Designing a minibinder against PhzB 2

The target is phenazine biosynthesis protein PhzB 2, from Actinomycetes.

Target sequence: MWNDDHTELRRKNRATVEKYMNTTGQDRLKRHLLFTDDGIGGLWTNDTGKPIAIHGKDRLAAHAVWSLECFPDWVWTNIRIFETDDPNFFWVECDGVGAIRFPGYPEGQYENHFLHSFELADGLIRRQREFMNPFEQLRALGIPVPQVRREGIPT

Starting binder sequence: MSFEEGLTPEEKKVARKLAEKVEKKLEKSGKPKRLARYILIAYSAFRVIKDYAESVEELDKNLDTIADYLVKYINSGNIDYFVALLKFLKK

Backbone model:
């Protein structure tokens, strides 16, 4: 790659992704500022089988209050950011750990493995998608998860 | 107190008033359980809403209305009440 007209755009967008992934504690209450006004964030995998999408910067701001209460010490770990041939699209692999405090459930310790995708527009997130294993969240809440028999599967 | 870290003296004063109004409204409704957690919500909400208001004085003038929206949000879990609060502050 000798000259890439998208080098500066990719750097700008990557910086936003890095800032998102490294935001912790009370700074999470300002993370919505990394999004476009009509930006979308949310959880694409969950127990309902449908995406939980939060539409708009203001709704993301409101969701952050809920998120900080329910996941008070959440941190992303083992963060790996993958650039693509599209300067406006990134994948992130990471782990995550912290307390989970959902109303009506005992407080638990929650760990998971994640993929995040980020679609950006000139340094702001247009859409963020979180993908995770819903069974790990159910286990952290004390909800039984049945196992599939794997007898007869070559290993 | 960690809830108030990074707030100006004027902001701390108004945030404390907001937390007190939220506490009083929740006690009046007969829901004292987890009151410390609801105070945390009031401080977190203040940090968000202070960026939507023109000044801390505007927040101070509207604290009762702000607390009403927050109590509705706390009691229902419906973020639409918080979004309505943000729209109220944007005028």
């Amino acid at each position: 790659m000798w000259n890439d007209d998208h080098t500066e755009l990719r750097r700008k967008n990557r910086a936003t992704v890095e800032k998102y992934m490294n935001t912790t504690g009370q700074d999470r209450l300002k993370r919505h500022l990394l999004f476009t006004d009509d930006g979308i964030g949310g959880l694409w995998t969950n127990d309902t089988g449908k995406p939980i999408a939060i539409h708009g910067k203001d709704r993301l701001a409101a969701h952050a209050v809920w998120s900080l209460e329910c996941f008070p010490d959440w941190v992303w770990t083992n963060i790996r950011i993958f650039e693509t041939d599209d300067p406006n699209f990134f994948w992130v692999e990471c782990d995550g750990v912290g307390a989970i405090r959902f109303p009506g459930y005992p407080e638990g310790q929650y760990e998971n493995h994640f993929l995040h995708s980020f679609e950006l527009a000139d340094g702001l997130i247009r859409r963020q998608r979180e993908f995770m294993n819903p069974f790990e969240q159910l286990r952290a809440l004390g909800i039984p998860v049945p196992q599939v028999r794997r007898e007869g599967i070559p290993t | 107190m960690s809830f108030e870290e990074g707030l100006t003296p004027e902001e701390k004063k108004v945030a404390r008033k907001l937390a007190e109004k939220v506490e009083k409204k929740l006690e009046k409704s007969g829901k004292p359980k987890r009151l410390a957690r609801y105070i945390l919500i009031a401080y977190s909400a203040f940090r968000v809403i202070k960026d939507y208001a023109e000044s801390v004085e505007e927040l101070d003038k509207n604290l009762d209305t702000i607390a009403d929206y927050l109590v509705k949000y706390i009691n229902s879990g419906n973020i639409d009440y918080f979004v309505a609060l943000l729209k109220f502050l944007k005028k």

All structures and outcomes here come from computation, so they are plausible predictions that no measurement has confirmed.

The binder's V48, in helix 2, rests against the target's L29. Is complex formation favoured or disfavoured by V48M? Disfavoured, in the prediction, so the starting design remains the incumbent, the best design so far and the basis of the next step. Methionine keeps L29 and also reaches the target's H32, A61 and V65, but binder Y52 stops packing against target D58. The longer side chain may crowd its neighbour.

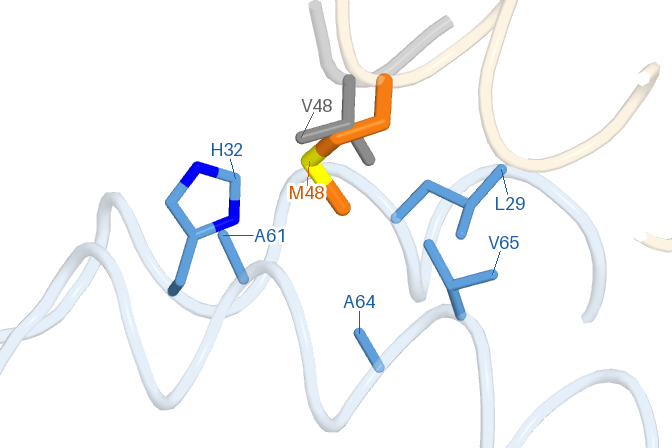
V48M is shown with the old side chain in gray, the new one in orange, and target L29, H32, A61 and V65 in blue. Throughout, dashed lines are the polar contacts of just the one model drawn; the text follows the consensus of the predictions, so the two can differ.

Binder R37 forms a salt bridge with target E69 and a hydrogen bond to the backbone of target R101. Binder Y73 grazes target V65 and W66, while binder F82 lies against target A62 and V65. What verdict would you give R37A+Y73R+F82Y? Very unfavourable; predicted binding drops sharply, and the incumbent stays. The variant cannot be placed reliably on the target. Losing the salt bridge may contribute, but the three effects cannot be separated.

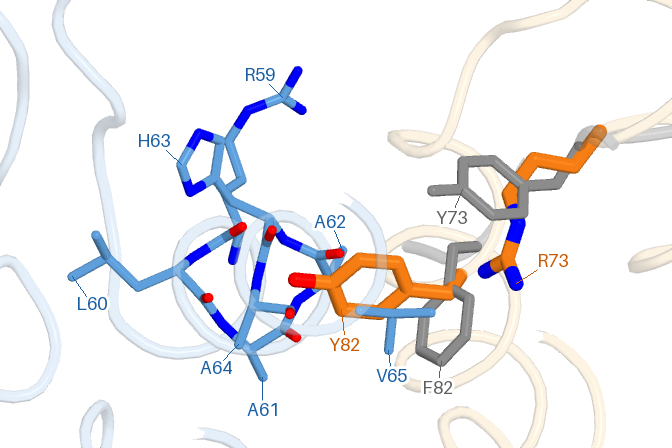
F82Y and Y73R are laid onto the incumbent's pose, near target R59, A62, H63 and V65.

Will R37Y, replacing only the arginine that bonds to target E69 and R101, let the binder engage more strongly? No, it is predicted to engage less strongly, and arginine is kept. Tyrosine still leans on E69, but the salt bridge and the backbone hydrogen bond are gone. A neutral ring is probably a poor substitute for a positive charge beside a glutamate.

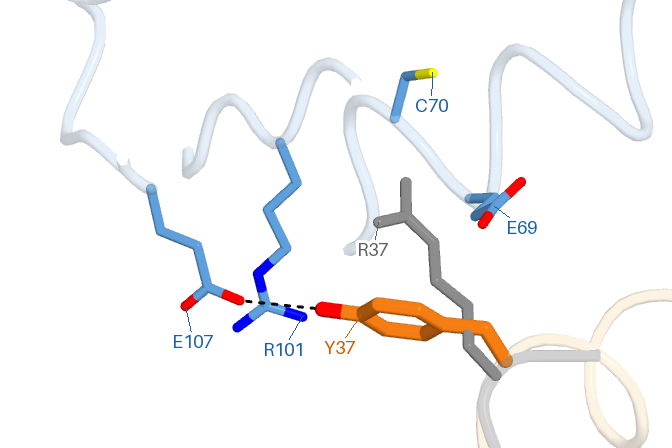
R37Y appears with target E69, C70, R101 and E107.

Binder R37 pairs with target E69, binder I79 brushes target R59 and A62, and binder F82 covers target A62 and V65. Does R37M+I79E+F82W improve binding? No, it makes modelled binding much worse and is set aside. Binder E79 gains a salt bridge to target R59, and binder W82 meets target A61 and A62 and hydrogen-bonds to the backbone of D58. However, binder M37 and I41 both leave target E69 and settle against target W66. That shift may cost more than the new bonds repay.

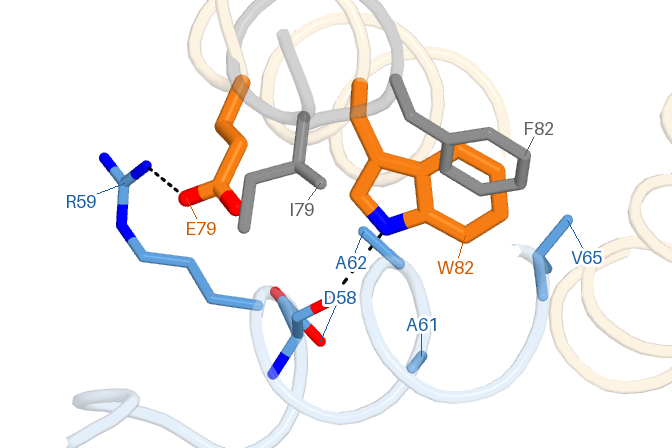
F82W and I79E are drawn with target D58, R59, A61, A62 and V65.

The binder's E5 and I79 make only glancing contacts, the first with target Q26 and the second with target R59 and A62. Binder D80 forms a salt bridge with that R59. Is complex formation favoured or disfavoured by E5Q+I79Q+D80Q? Disfavoured, as computed, leaving the incumbent in place. Binder Q79 nestles against target A62 and H63, but neither of the other new glutamines holds a lasting contact. The missing salt bridge is a plausible cause, although it is not tested alone.

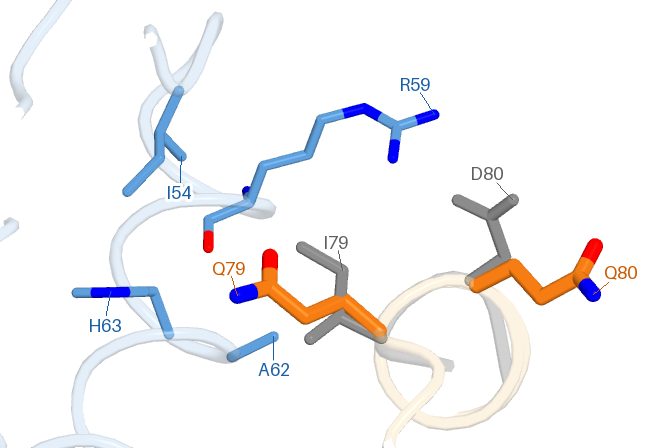
I79Q and D80Q appear beside target I54, R59, A62 and H63.

Y73, in the binder's helix 3, only skims target V65 and W66. What verdict would you give Y73N? Strongly unfavourable; expected binding falls a long way, so tyrosine stays. No dependable bound arrangement emerges, and the faint original contacts do not explain so large a loss. The ring may help support the binder's own helices, which a small polar asparagine would do poorly.

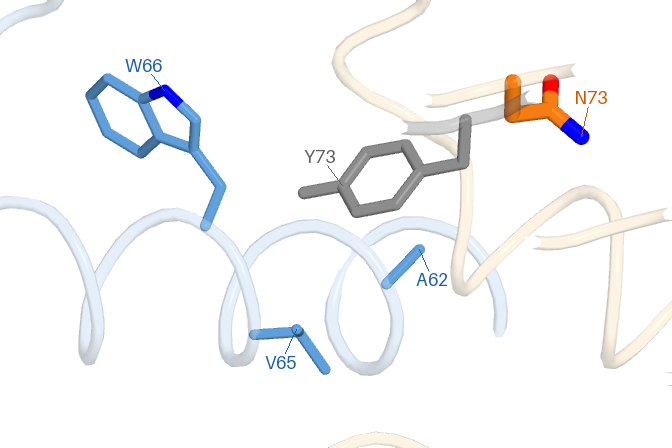
Y73N is overlaid on the incumbent's pose, with target A62, V65 and W66.

Binder R37 still holds its bonds to target E69 and R101. Will R37W let the binder engage the target more strongly? No, less strongly according to the prediction, and the mutation is dropped. Tryptophan spreads over target W66, E69 and P103, while hydrogen bonds appear from binder S44 to target E69 and from binder Y73 to the backbone of target A62. These additions apparently fail to make up for arginine's charge pairing.

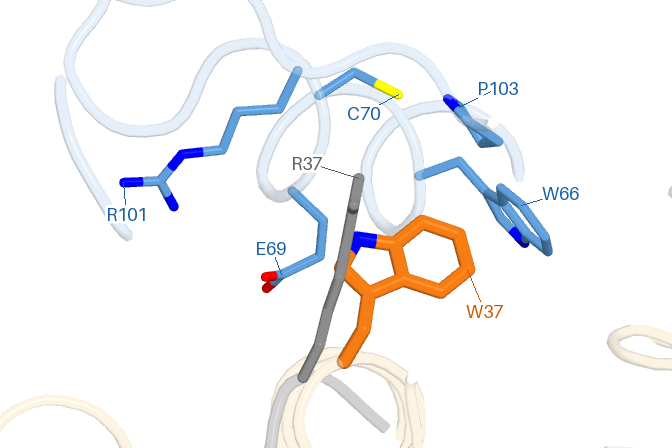
R37W is shown among target W66, E69, R101 and P103.

K90, in the binder's C-terminal loop, makes a salt bridge with target D58. Does K90R improve binding? No, it is predicted to be roughly neutral, and the incumbent keeps lysine. Arginine makes the same bridge, which suggests that either positive side chain can serve here.

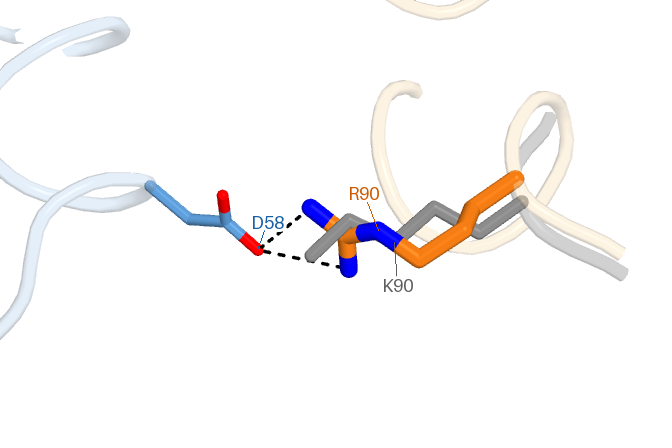
K90R is drawn next to target D58.

Binder Y73 lies at the edge of target V65 and W66. Is complex formation favoured or disfavoured by Y73L? The prediction is that it is disfavoured, so leucine is not adopted. It finds no persistent target contact, although binder L40 now meets target E69. The loss is milder than with asparagine, perhaps because leucine preserves some of the ring's hydrophobic bulk.

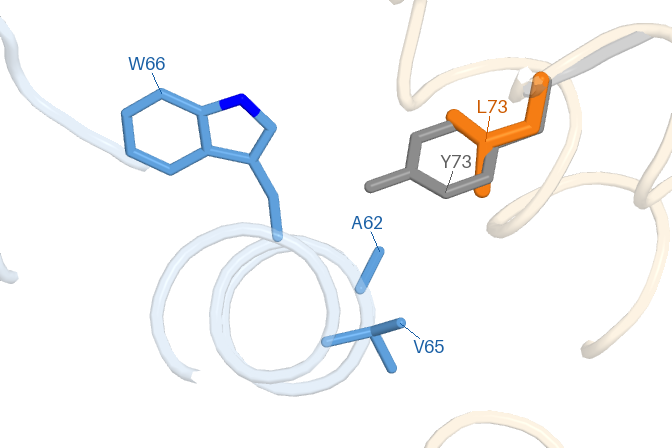
Y73L appears with target A62, V65 and W66.

Binder Y52 presses against target D58 and hydrogen-bonds to it. In helix 4, binder I79 grazes target R59 and A62, and binder F82 sits on target A62 and V65. What verdict would you give Y52I+I79Y+F82R? Very unfavourable; computed binding goes far down, and none of the mutations is kept. The bound geometry is too uncertain to read. Isoleucine cannot supply tyrosine's hydrogen bond, and arginine would bring charge to a nonpolar patch, so either could contribute.

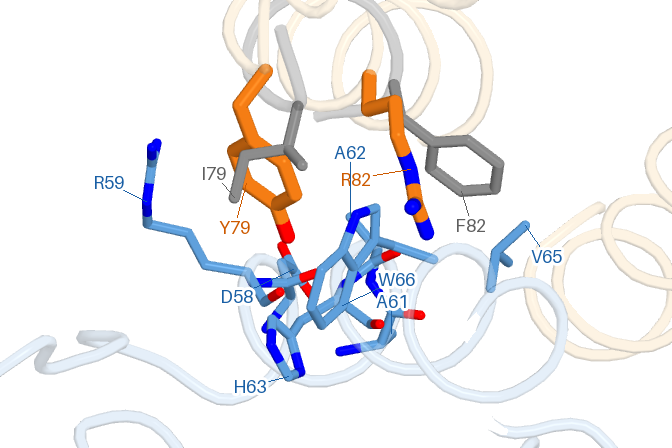
I79Y and F82R are laid onto the incumbent's pose, near target R59, A62, H63 and V65.

Along the binder's helix 2, R37 and I41 both contact target E69, and V48 contacts target L29. Will R37Y+I41L+V48D give a stronger hold on the target? No, the predicted hold is far weaker, and the incumbent stands. The variant has no trustworthy placement. Since R37Y alone does less harm, the other mutations probably add to the damage, possibly by putting a charged aspartate against the target's leucine.

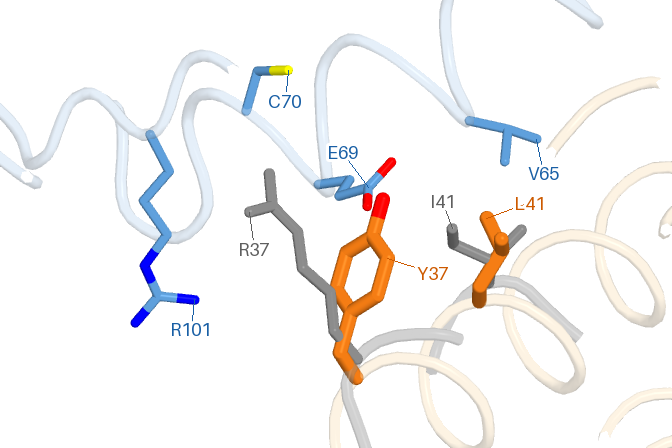
R37Y and I41L are superimposed on the incumbent's pose, with target V65, E69, C70 and R101.

The backbone of binder S2 hydrogen-bonds to target Q26, binder I41 rests on target E69, and binder I79 lightly touches target R59 and A62. Does S2N+I41W+I79V improve binding? No, modelled binding becomes much worse, and the set is discarded. Binder N2 only grazes target Q26, binder V79 meets target A62, and binder W41 covers target V65 and E69. Binder R37 also ends up close to the positive charge of target R101. The bulky tryptophan may force this repulsive arrangement, though the step does not isolate it.

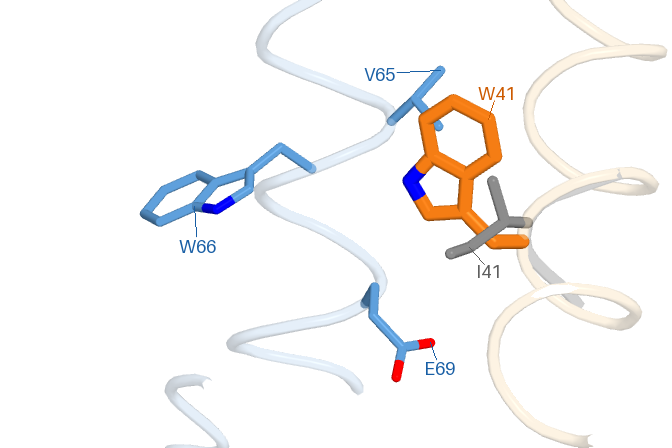
I41W is shown with target V65, W66 and E69.

Binder R47 lies along target Q26 and L29 and hydrogen-bonds to the glutamine. Is complex formation favoured or disfavoured by R47L? Neither; predicted formation is essentially unaffected, and the incumbent retains arginine. Leucine gives up target Q26 but stays against L29, suggesting that nonpolar contact can suffice at this position.

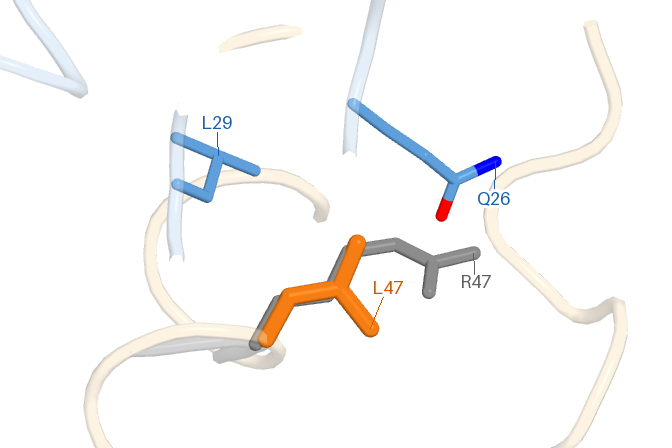
R47L appears beside target Q26 and L29.

Binder Y52 and L86 both lean on target D58, with the tyrosine adding a hydrogen bond, and binder F82 touches target A62 and V65. What verdict would you give Y52L+F82Y+L86F? Strongly unfavourable; binding is expected to fall steeply, so nothing carries forward. The new contacts cannot be assigned with confidence. Removing the hydrogen bond while enlarging two side chains in helix 4 may spoil the fit.

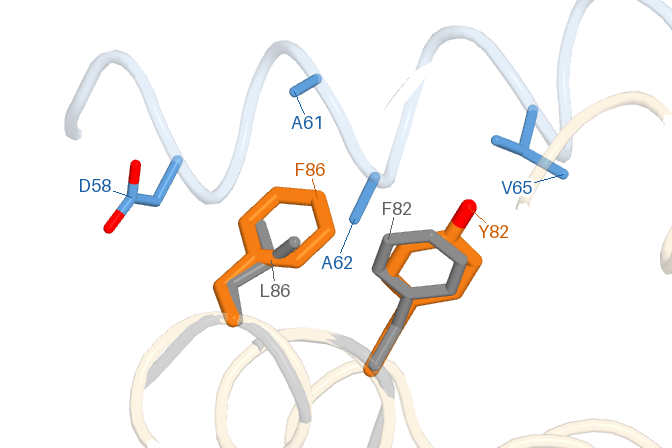
F82Y and L86F are drawn with target D58, A61, A62 and V65.

A45, in the binder's helix 2, just reaches target V65. Will A45Y let the binder engage more strongly? No, far less strongly in the prediction, and alanine remains. Tyrosine and binder S44 both come to rest on that valine, but binder F82 moves off it towards target A61, and binder Y52 loses its packing against target D58. The large ring seems to take space that its neighbours need.

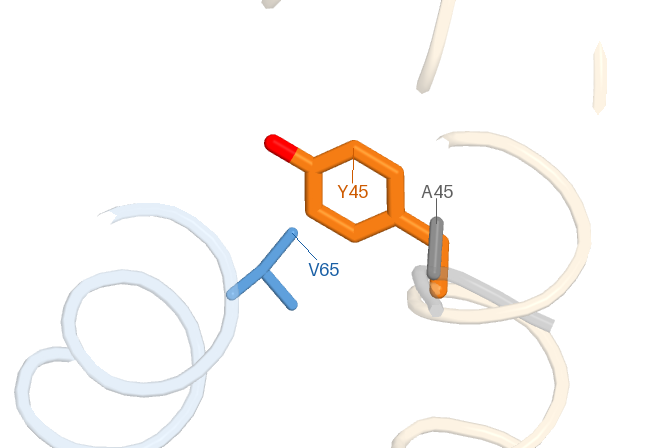
A45Y is shown next to target V65.

In the binder's helix 4, D80 pairs with target R59, F82 covers target A62 and V65, and L86 touches target D58. Does D80Q+F82S+L86R improve binding? No, it makes predicted binding much worse, and the incumbent is unchanged. No convincing bound structure is found. Although arginine could in principle pair with target D58, losing both a salt bridge and a large hydrophobic side chain probably outweighs any gain.

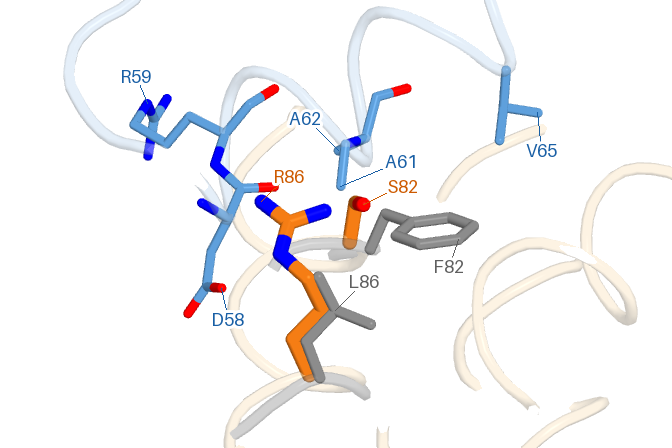
F82S and L86R are placed on the incumbent's pose, near target D58, R59, A62 and V65.

Binder D51, in helix 2, forms a salt bridge with target K30. Is complex formation favoured or disfavoured by D51Q? Favoured, as computed, and this variant becomes the incumbent. Glutamine trades the bridge for hydrogen bonds to target H32 and the backbone of target L29. Binder V48 and Y52 also gain contact with target A61, and binder S44 with target V65. Glutamine is longer than aspartate and can donate hydrogen bonds, which may let helix 2 sit more snugly.

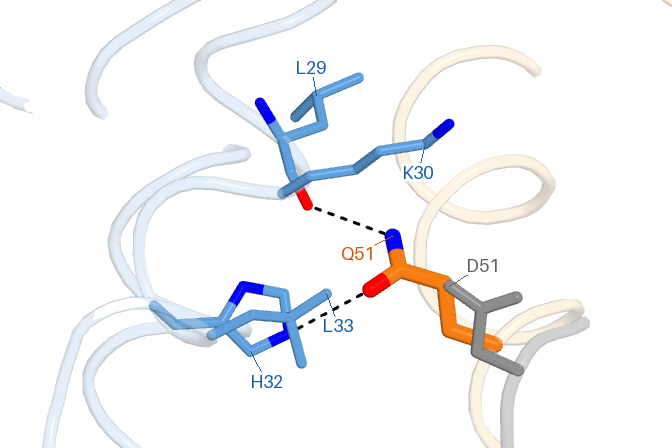
D51Q appears with target L29, K30, H32 and L33.

In the new incumbent, binder M1 has no lasting target contact, binder F3 brushes target Q26, and binder F82 rests on target A62 and V65. What verdict would you give M1L+F3L+F82I? Favourable; predicted binding goes up, and all three join D51Q in the incumbent. The leucines touch the target as little as their predecessors, and isoleucine keeps both of phenylalanine's partners. Binder Y73 gains a hydrogen bond to target E69, while binder S44 leaves target V65. A more compact hydrophobic residue may suit the patch, but no single mutation can be given the credit.

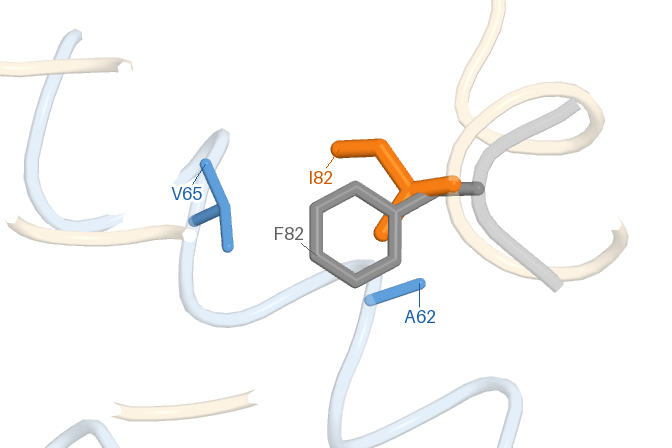
F82I is drawn against target A62 and V65.

The best design overall carries M1L+F3L+D51Q+F82I. It is predicted to bind far better than the start, with a confidently modelled interface.

Final binder sequence: LSLEEGLTPEEKKVARKLAEKVEKKLEKSGKPKRLARYILIAYSAFRVIKQYAESVEELDKNLDTIADYLVKYINSGNIDYIVALLKFLKK

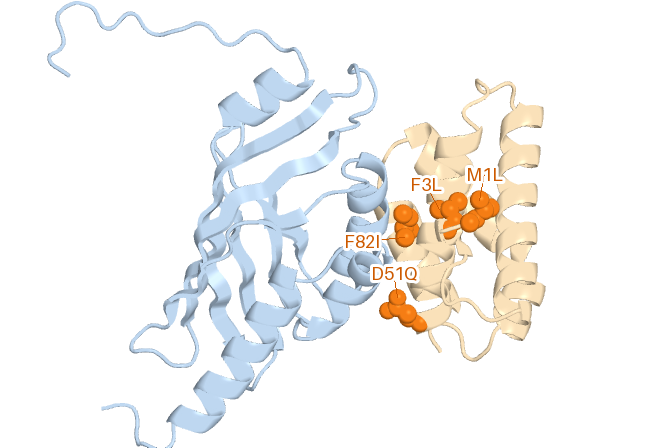
The whole final complex shows the target in pale blue and the binder in pale orange, with side chains that differ from the start as orange spheres.

Against this target, the predictions favour a binder whose helices 2 and 4 bring modestly sized side chains to the target's nonpolar L29, A61, A62 and V65. Binder S44, V48 and I82 fill that role, with a small alanine at position 45 and either arginine or leucine at 47. Binder I41, I79, V83 and L86 extend the packing to target E69, R59 and D58.

Around that core, the predictions favour matched polar partners: binder R37 for target E69, binder D80 for target R59, and binder Y52 plus a positive residue at 90 for target D58. The support for D80 and Y52 is less direct, since they are only mutated in combinations. At binder position 51, glutamine's hydrogen bonds are preferred to aspartate's salt bridge, and at 73 tyrosine is preferred to leucine or asparagine, even when it hardly touches the target.

The predictions argue against removing the charge at binder position 37, placing a large ring at 45, or lengthening 48 to methionine. More tentatively, they discourage tryptophan at 41, a negative charge at 48, and polar or oversized residues at 82. Extra contacts are a poor guide by themselves, because several mutations touch more of the target yet lower predicted binding.